Q: The target is an XRE family transcriptional regulator: MNYENVKDALKELVALNSPGTTFGKVSTITDSGVKTGKRKFEVKDLQESNYELLANVCDLLGMSEIYLDDGEE

The starting minibinder is: SLKLEPGEQPVIDENGKPIKKSELVDRLVDQAFKLLYERKRDEIPIGATIFFNFQKDRVNAIVLYEDKNGRQVKTYKIPASEIKGYEQLLN

Predicted complex (target, then binder):
Amino acid sequence: MNYENVKDALKELVALNSPGTTFGKVSTITDSGVKTGKRKFEVKDLQESNYELLANVCDLLGMSEIYLDDGEE
Amino acid sequence: SLKLEPGEQPVIDENGKPIKKSELVDRLVDQAFKLLYERKRDEIPIGATIFFNFQKDRVNAIVLYEDKNGRQVKTYKIPASEIKGYEQLLN
């Protein structure tokens, strides 16, 4: 996970989910820096970003079981 | 001709021409992408997914990629003052 502390991860979550924010199209980068794959932003893009940041927070708090599916033990 | 969907508001470009908000956003994305790549290309892996989130005072570039540690998310901030025409997105 990219963030070293809970505060930084939460700041990014707040930014991504701020009311009134506008999202642009989603792209992929090539080895020459050419932008490809321009597609409309979808809910799944936000969900994926949120999920990774939330998992980062869980890890920092020692609560990784929240997002792991192996909790039957 | 300018065709608007229900609830869609036109915005005015730098030449006084009305355009769709989506077209303004596409123009802002192109500027933000150039700045991001110019400044951070050594940190952005090939094949990364990139999108932009526009706030009052900045645009955030969200970069998603996979490395040896799994899926990663990085956010880079570009001040609104560095994006030409940004004011026209704000109400």
């Amino acid at each position: 996970m990219n963030y070293e502390n809970v505060k930084d991860a939460l700041k990014e979550l707040v930014a991504l989910n701020s009311p009134g924010t506008t999202f642009g199209k989603v792209s992929t980068i090539t080895d020459s820096g050419v932008k490809t794959g321009k597609r409309k932003f979808e809910v799944k893009d936000l969900q994926e970003s949120n999920y990774e940041l939330l998992a980062n927070v869980c890890d920092l708090l020692g609560m990784s079981e929240i997002y792991l599916d192996d909790g039957e033990e | 001709s300018l065709k608007l969907e229900p609830g869609e508001q036109p915005v005015i470009d730098e030449n006084g021409k009305p355009i769709k908000k989506s077209e303004l956003v596409d123009r802002l994305v192109d500027q933000a992408f150039k700045l991001l790549y110019e400044r951070k290309r050594d940190e952005i892996p090939i094949g990364a997914t990139i999108f932009f989130n526009f706030q009052k005072d900045r645009v955030n570039a969200i970069v998603l990629y996979e490395d040896k540690n799994g899926r990663q998310v990085k956010t880079y901030k570009i001040p609104a003052s560095e994006i030409k025409g940004y004011e026209q997105l704000l109400n």

A: Structures and outcomes here are computed rather than measured, with each effect drawn from a comparison of predicted interfaces.

Q: Is there any binding penalty from the binder substitution F51I?

A: None is predicted, and no bonus either, so the parent sequence, the best so far, keeps F51. From strand 3, its ring rests against target L16, F23, V26, F41 and D45. Isoleucine reaches all but L16, which suggests that a smaller hydrophobic side chain covers enough of this patch. Elsewhere, binder Q55 gains hydrogen bonds, while binder L64 and T75 lose contacts.

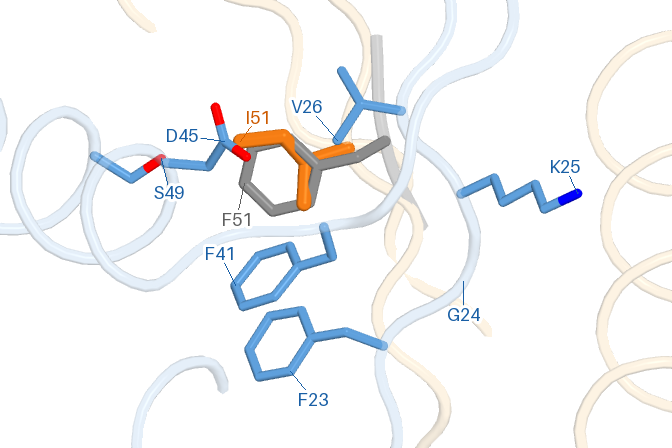
F51I, with the old side chain in gray, the new one in orange, and target residues including F23, V26, F41 and D45 in blue. In every panel, a dashed line is a polar contact in that particular model; the text goes by what most predictions agree on, which may be fewer bonds.

Q: Is the F52L variant expected to keep, gain or lose binding?

A: It is likely to lose a great deal, so F52 stays. This strand 3 residue makes a backbone hydrogen bond with target G24, and with leucine the binder cannot be placed reliably on the target. A backbone bond doesn't explain such dependence on the side chain; perhaps the ring supports the binder's own fold.

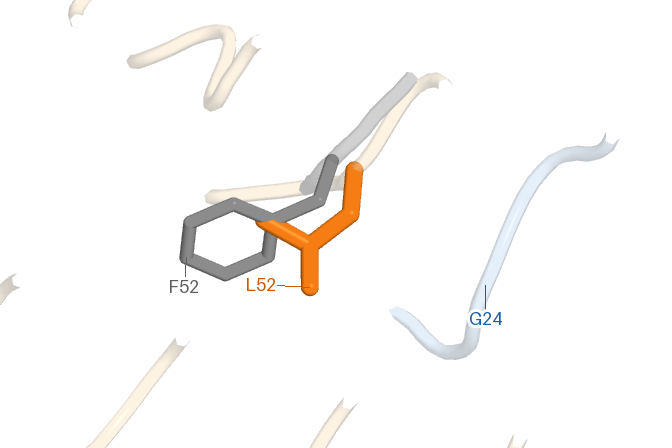
F52L beside target G24.

Q: Suppose R71M were present. Would this become a poorer binder?

A: No, it is modelled as about as good as before, and R71 remains. On strand 5, arginine forms a salt bridge with target E48 and lies against target E52. Methionine keeps only the E52 contact, so the charge pair appears dispensable.

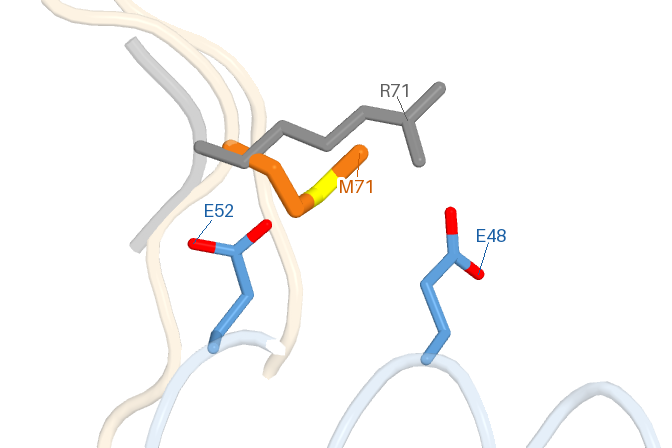
R71M with target E48 and E52.

Q: Does I50L carry a penalty?

A: Neither a penalty nor a bonus is predicted, and it is not adopted. Leucine preserves the strand 3 backbone bond to target S27 but gives up isoleucine's contact with target I29. Binder D26, Y37 and R71 also lose contacts, apparently at little cost.

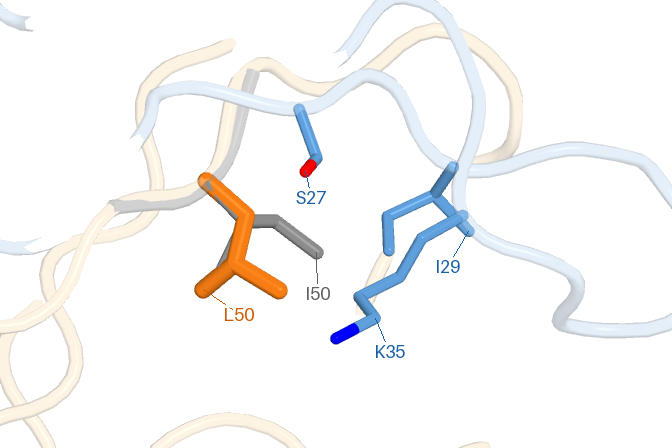
I50L with target S27, I29 and K35.

Q: Should F54L keep, gain or lose binding?

A: It is likely to keep it, and the parent sequence is unchanged. At this end of strand 3, either residue hydrogen-bonds through its backbone to target T21 and T22 and leans against T22. The aromatic ring seems unnecessary for that job.

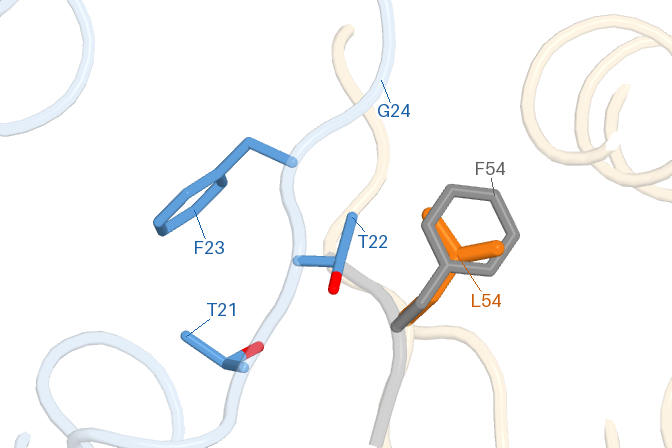
F54L alongside target T21, T22, F23 and G24.

Q: With N53Q, would the binder be a poorer one?

A: No, it is predicted to be a better one, and this variant becomes the parent sequence. Asparagine, on strand 3, hydrogen-bonds to target T21 and touches target F23. Glutamine retains these contacts, adds hydrogen bonds to the target backbone at A15 and L16, and settles against target L16 and T21. Its extra methylene plausibly carries the amide to backbone groups that asparagine cannot reach. Nearby, binder Q55 gains contacts with target A15 and T21, although binder F54 loses its bond to T21.

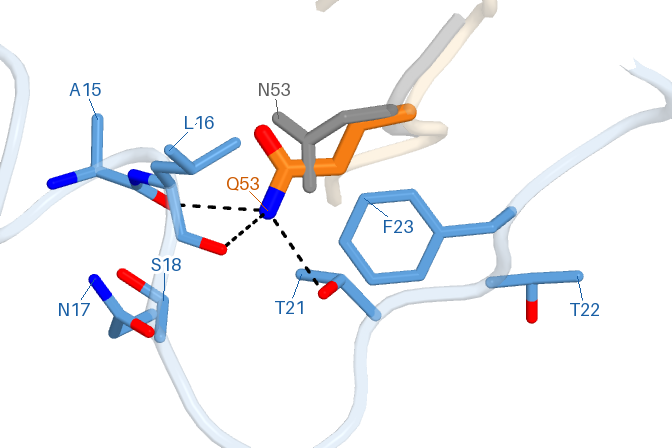
N53Q among target residues including A15, L16, T21 and F23.

Q: Any binding penalty from F51A?

A: Yes, a penalty is predicted, so F51 is retained. Alanine touches only target F41, leaving behind L16, F23, V26 and D45. Since isoleucine is tolerated in the earlier parent sequence, the likely requirement is hydrophobic bulk rather than a ring as such. A methyl group can shield little of this mostly nonpolar patch from water.

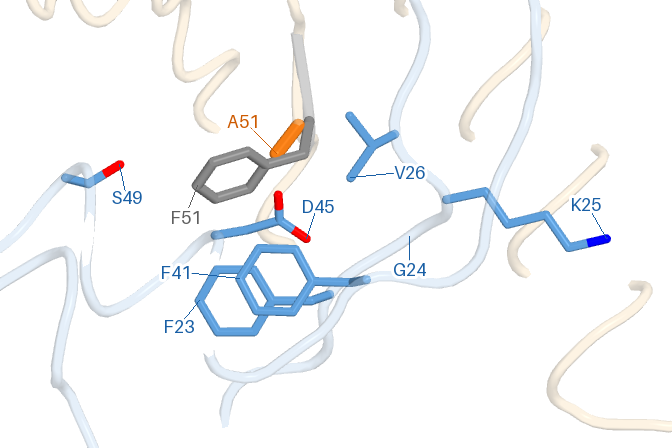
F51A facing target residues including F23, V26, F41 and D45.

Q: Is E87K expected to keep, gain or lose binding?

A: It is expected to keep it, and is not carried forward. Position 87 lies in binder helix 2, where neither glutamate nor lysine has a lasting contact with the target, which probably explains why reversing the charge matters so little. Binder F51 loses touch with target L16 without evident harm.

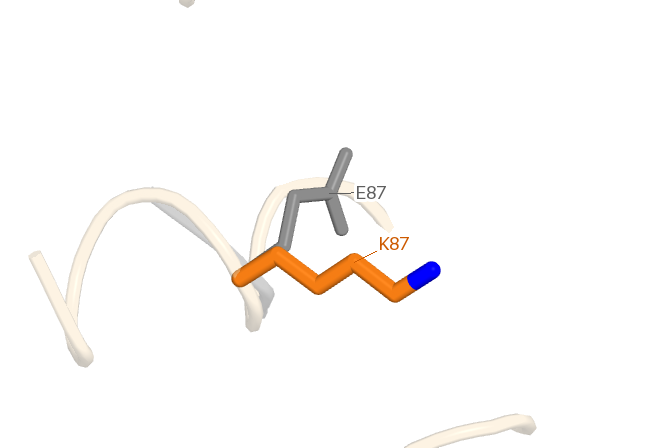
E87K, with no target residue near enough to draw.

Q: Suppose the binder had I46P. Would it bind less well?

A: No, about as well in the prediction, and I46 stays. This loop isoleucine sits against target T30 and D31, while proline meets only D31. Elsewhere, binder Y37 regains contact with target I29, and binder D30 loses a salt bridge to target K38. The loop seems able to accept proline's restricted backbone.

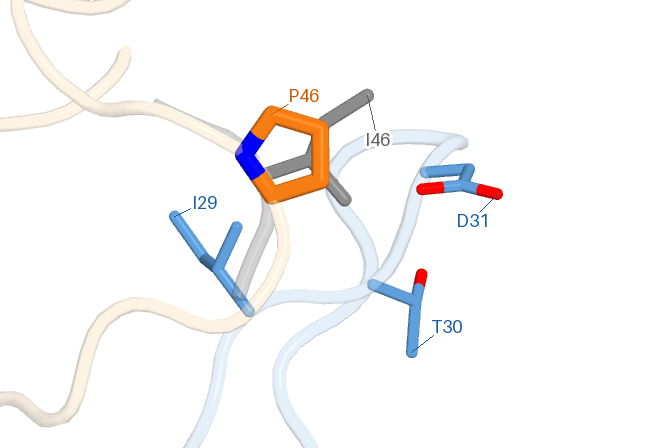
I46P near target I29, T30 and D31.

Q: Does Y65F cost any binding?

A: No cost is computed, and no benefit, so the parent sequence stands. The strand 4 tyrosine has no consistent target contact, and phenylalanine only grazes target M1. The hydroxyl appears to contribute little to the interface.

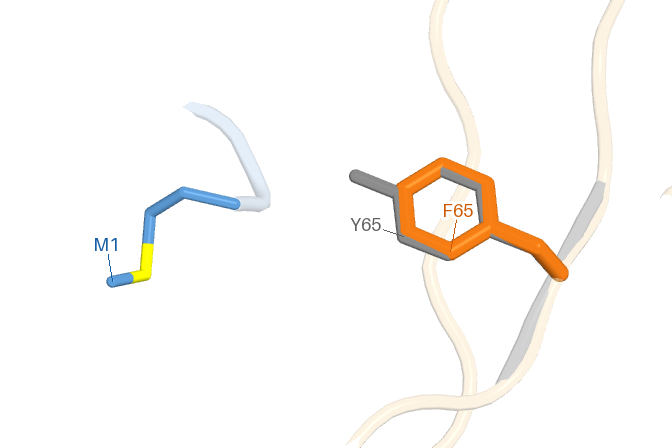
Y65F with target M1.

Q: Would G47N keep, gain or lose binding?

A: It is likely to keep it, and G47 remains. Glycine and asparagine make the same bond from the backbone of strand 3 to that of target I29. The added side chain finds no target partner, and glycine's flexibility does not seem to be required.

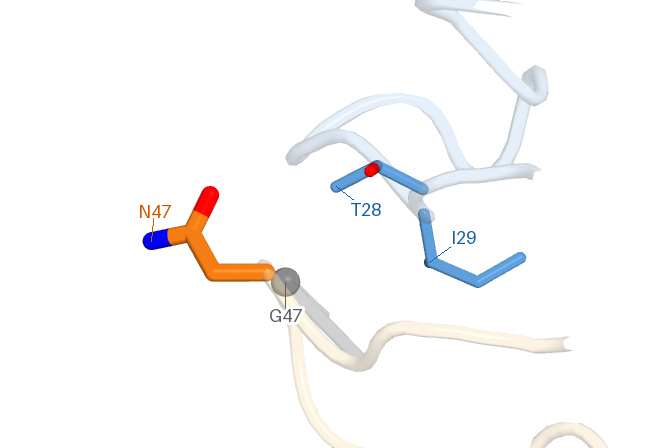
G47N beside target T28 and I29.

Q: If A48S were present, would the binder be poorer?

A: No, it is modelled as much the same, and A48 is kept. This strand 3 position also pairs with the backbone of target I29, with either residue. Serine's hydroxyl adds no bond to the target, and a new contact between binder K74 and target M1 brings no clear advantage.

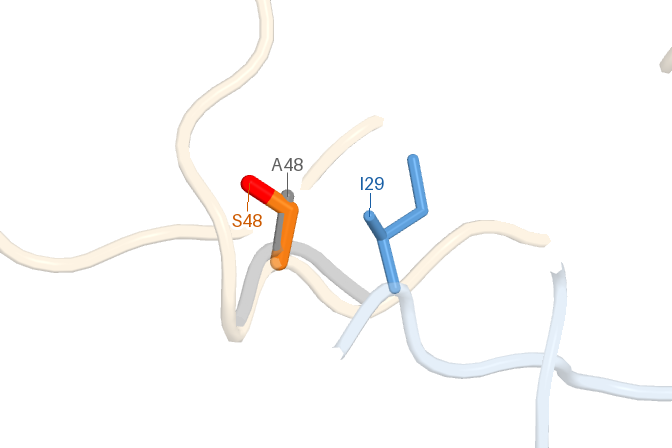
A48S next to target I29.

Q: Any binding penalty from Q55F?

A: None; it's a predicted bonus, and Q55F joins N53Q in the parent sequence. In the loop after strand 3, glutamine hydrogen-bonds to the backbone of target A15 and touches target T21. Phenylalanine gives up that bond and lies against both residues. Covering their methyl groups with a broad nonpolar ring may be worth more than a hydrogen bond for which water competes. The gain comes even though binder K77 loses its salt bridge to target E12.

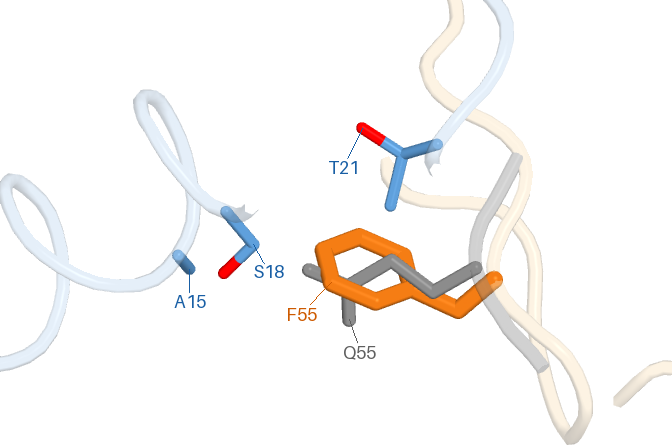
Q55F with target A15, S18 and T21.

Q: In this new parent sequence, is I46P expected to keep, gain or lose binding?

A: It is likely to keep it, and again is left out. As before, the loop proline holds on to target D31 and lets go of T30. Binder T75 now rests against target E12 and binder K77 recovers its salt bridge there, with no net improvement.

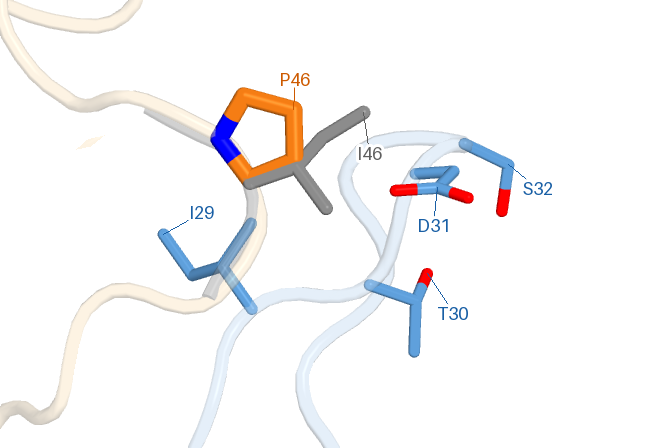
I46P alongside target I29, T30, D31 and S32.

Q: Suppose E87K were added now. Would that make a poorer binder?

A: No, one predicted to be about as good, so E87 stays. With either charge, this helix 2 position still makes no stable contact with the target.

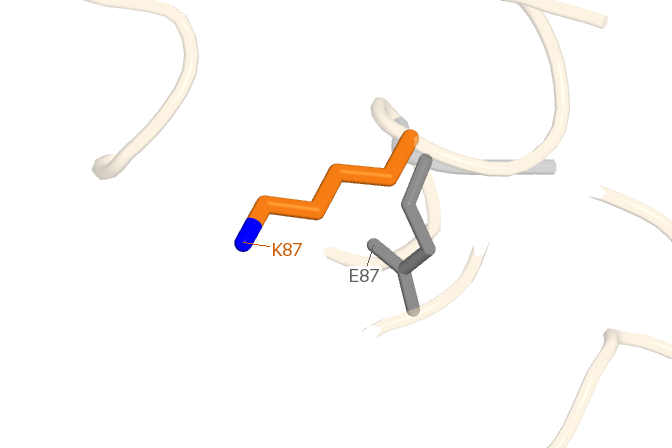
E87K, with no target residue in drawing range.

Q: Is there a penalty from Y65F with F55 in place?

A: None is predicted, nor any bonus, and Y65 is retained. This time neither ring engages the target steadily from strand 4, consistent with a position outside the main interface.

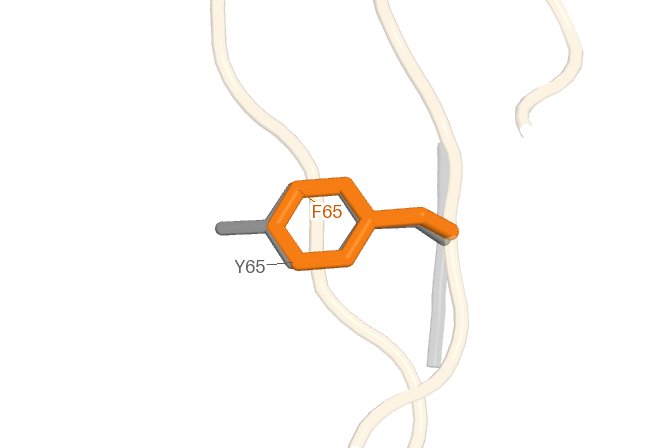
Y65F, with no target residue close enough to show.

Q: Is the K77P variant expected to keep, gain or lose binding?

A: It is likely to keep it, and is not adopted. In this parent sequence the strand 5 lysine already lacks a persistent target contact, and proline makes none either, while binder T75 gains packing against target E12. Proline often disrupts strands because it lacks a backbone NH, so this tolerance should not be assumed elsewhere.

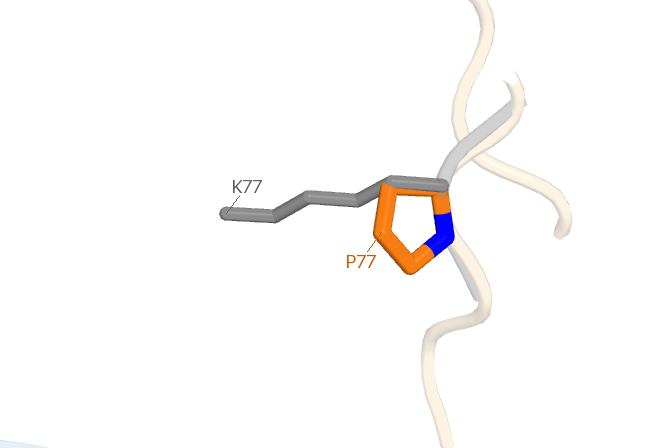
K77P, with no target residue near enough to appear.

Q: Which design comes out best overall?

A: The best is N53Q+Q55F, with a confidently modelled interface and far better predicted binding than the start: SLKLEPGEQPVIDENGKPIKKSELVDRLVDQAFKLLYERKRDEIPIGATIFFQFFKDRVNAIVLYEDKNGRQVKTYKIPASEIKGYEQLLN

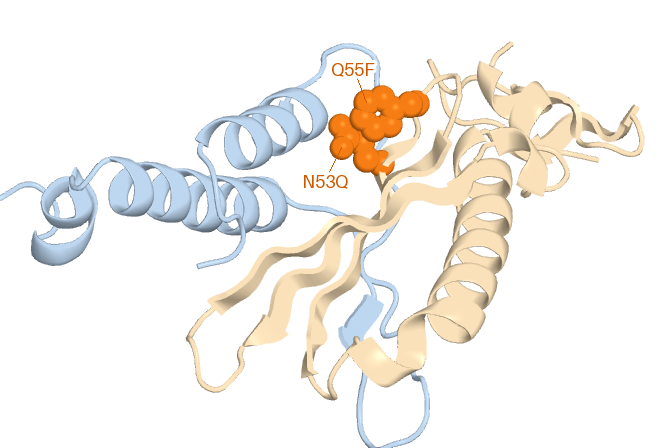
The whole final complex, with the target in pale blue, the binder in pale orange and the side chains of N53Q+Q55F as orange spheres.

Q: What does this target want from a binder?

A: The predictions favor a strand that pairs with the target backbone at T22, G24, S27 and I29, as binder residues 47 to 54 do. Along it, they favor a bulky hydrophobic residue at 51 for the patch around target F23, V26 and F41, phenylalanine at 52, and glutamine at 53 to reach the target backbone at A15 and L16. Just beyond it, they favor a nonpolar ring at 55 over target A15 and T21.

Around this core, binder F33 and Y37 cover target I29, and binder D26 and D30 pair with target K25 and K38, though no variant substitutes them. Binder positions 46, 47, 48, 50, 54, 65, 71, 77 and 87 each tolerate the substitution tried, without predicted gain. What the predictions argue against is shrinking binder F51 to alanine and, above all, replacing binder F52 with leucine, even though that residue meets the target through its backbone.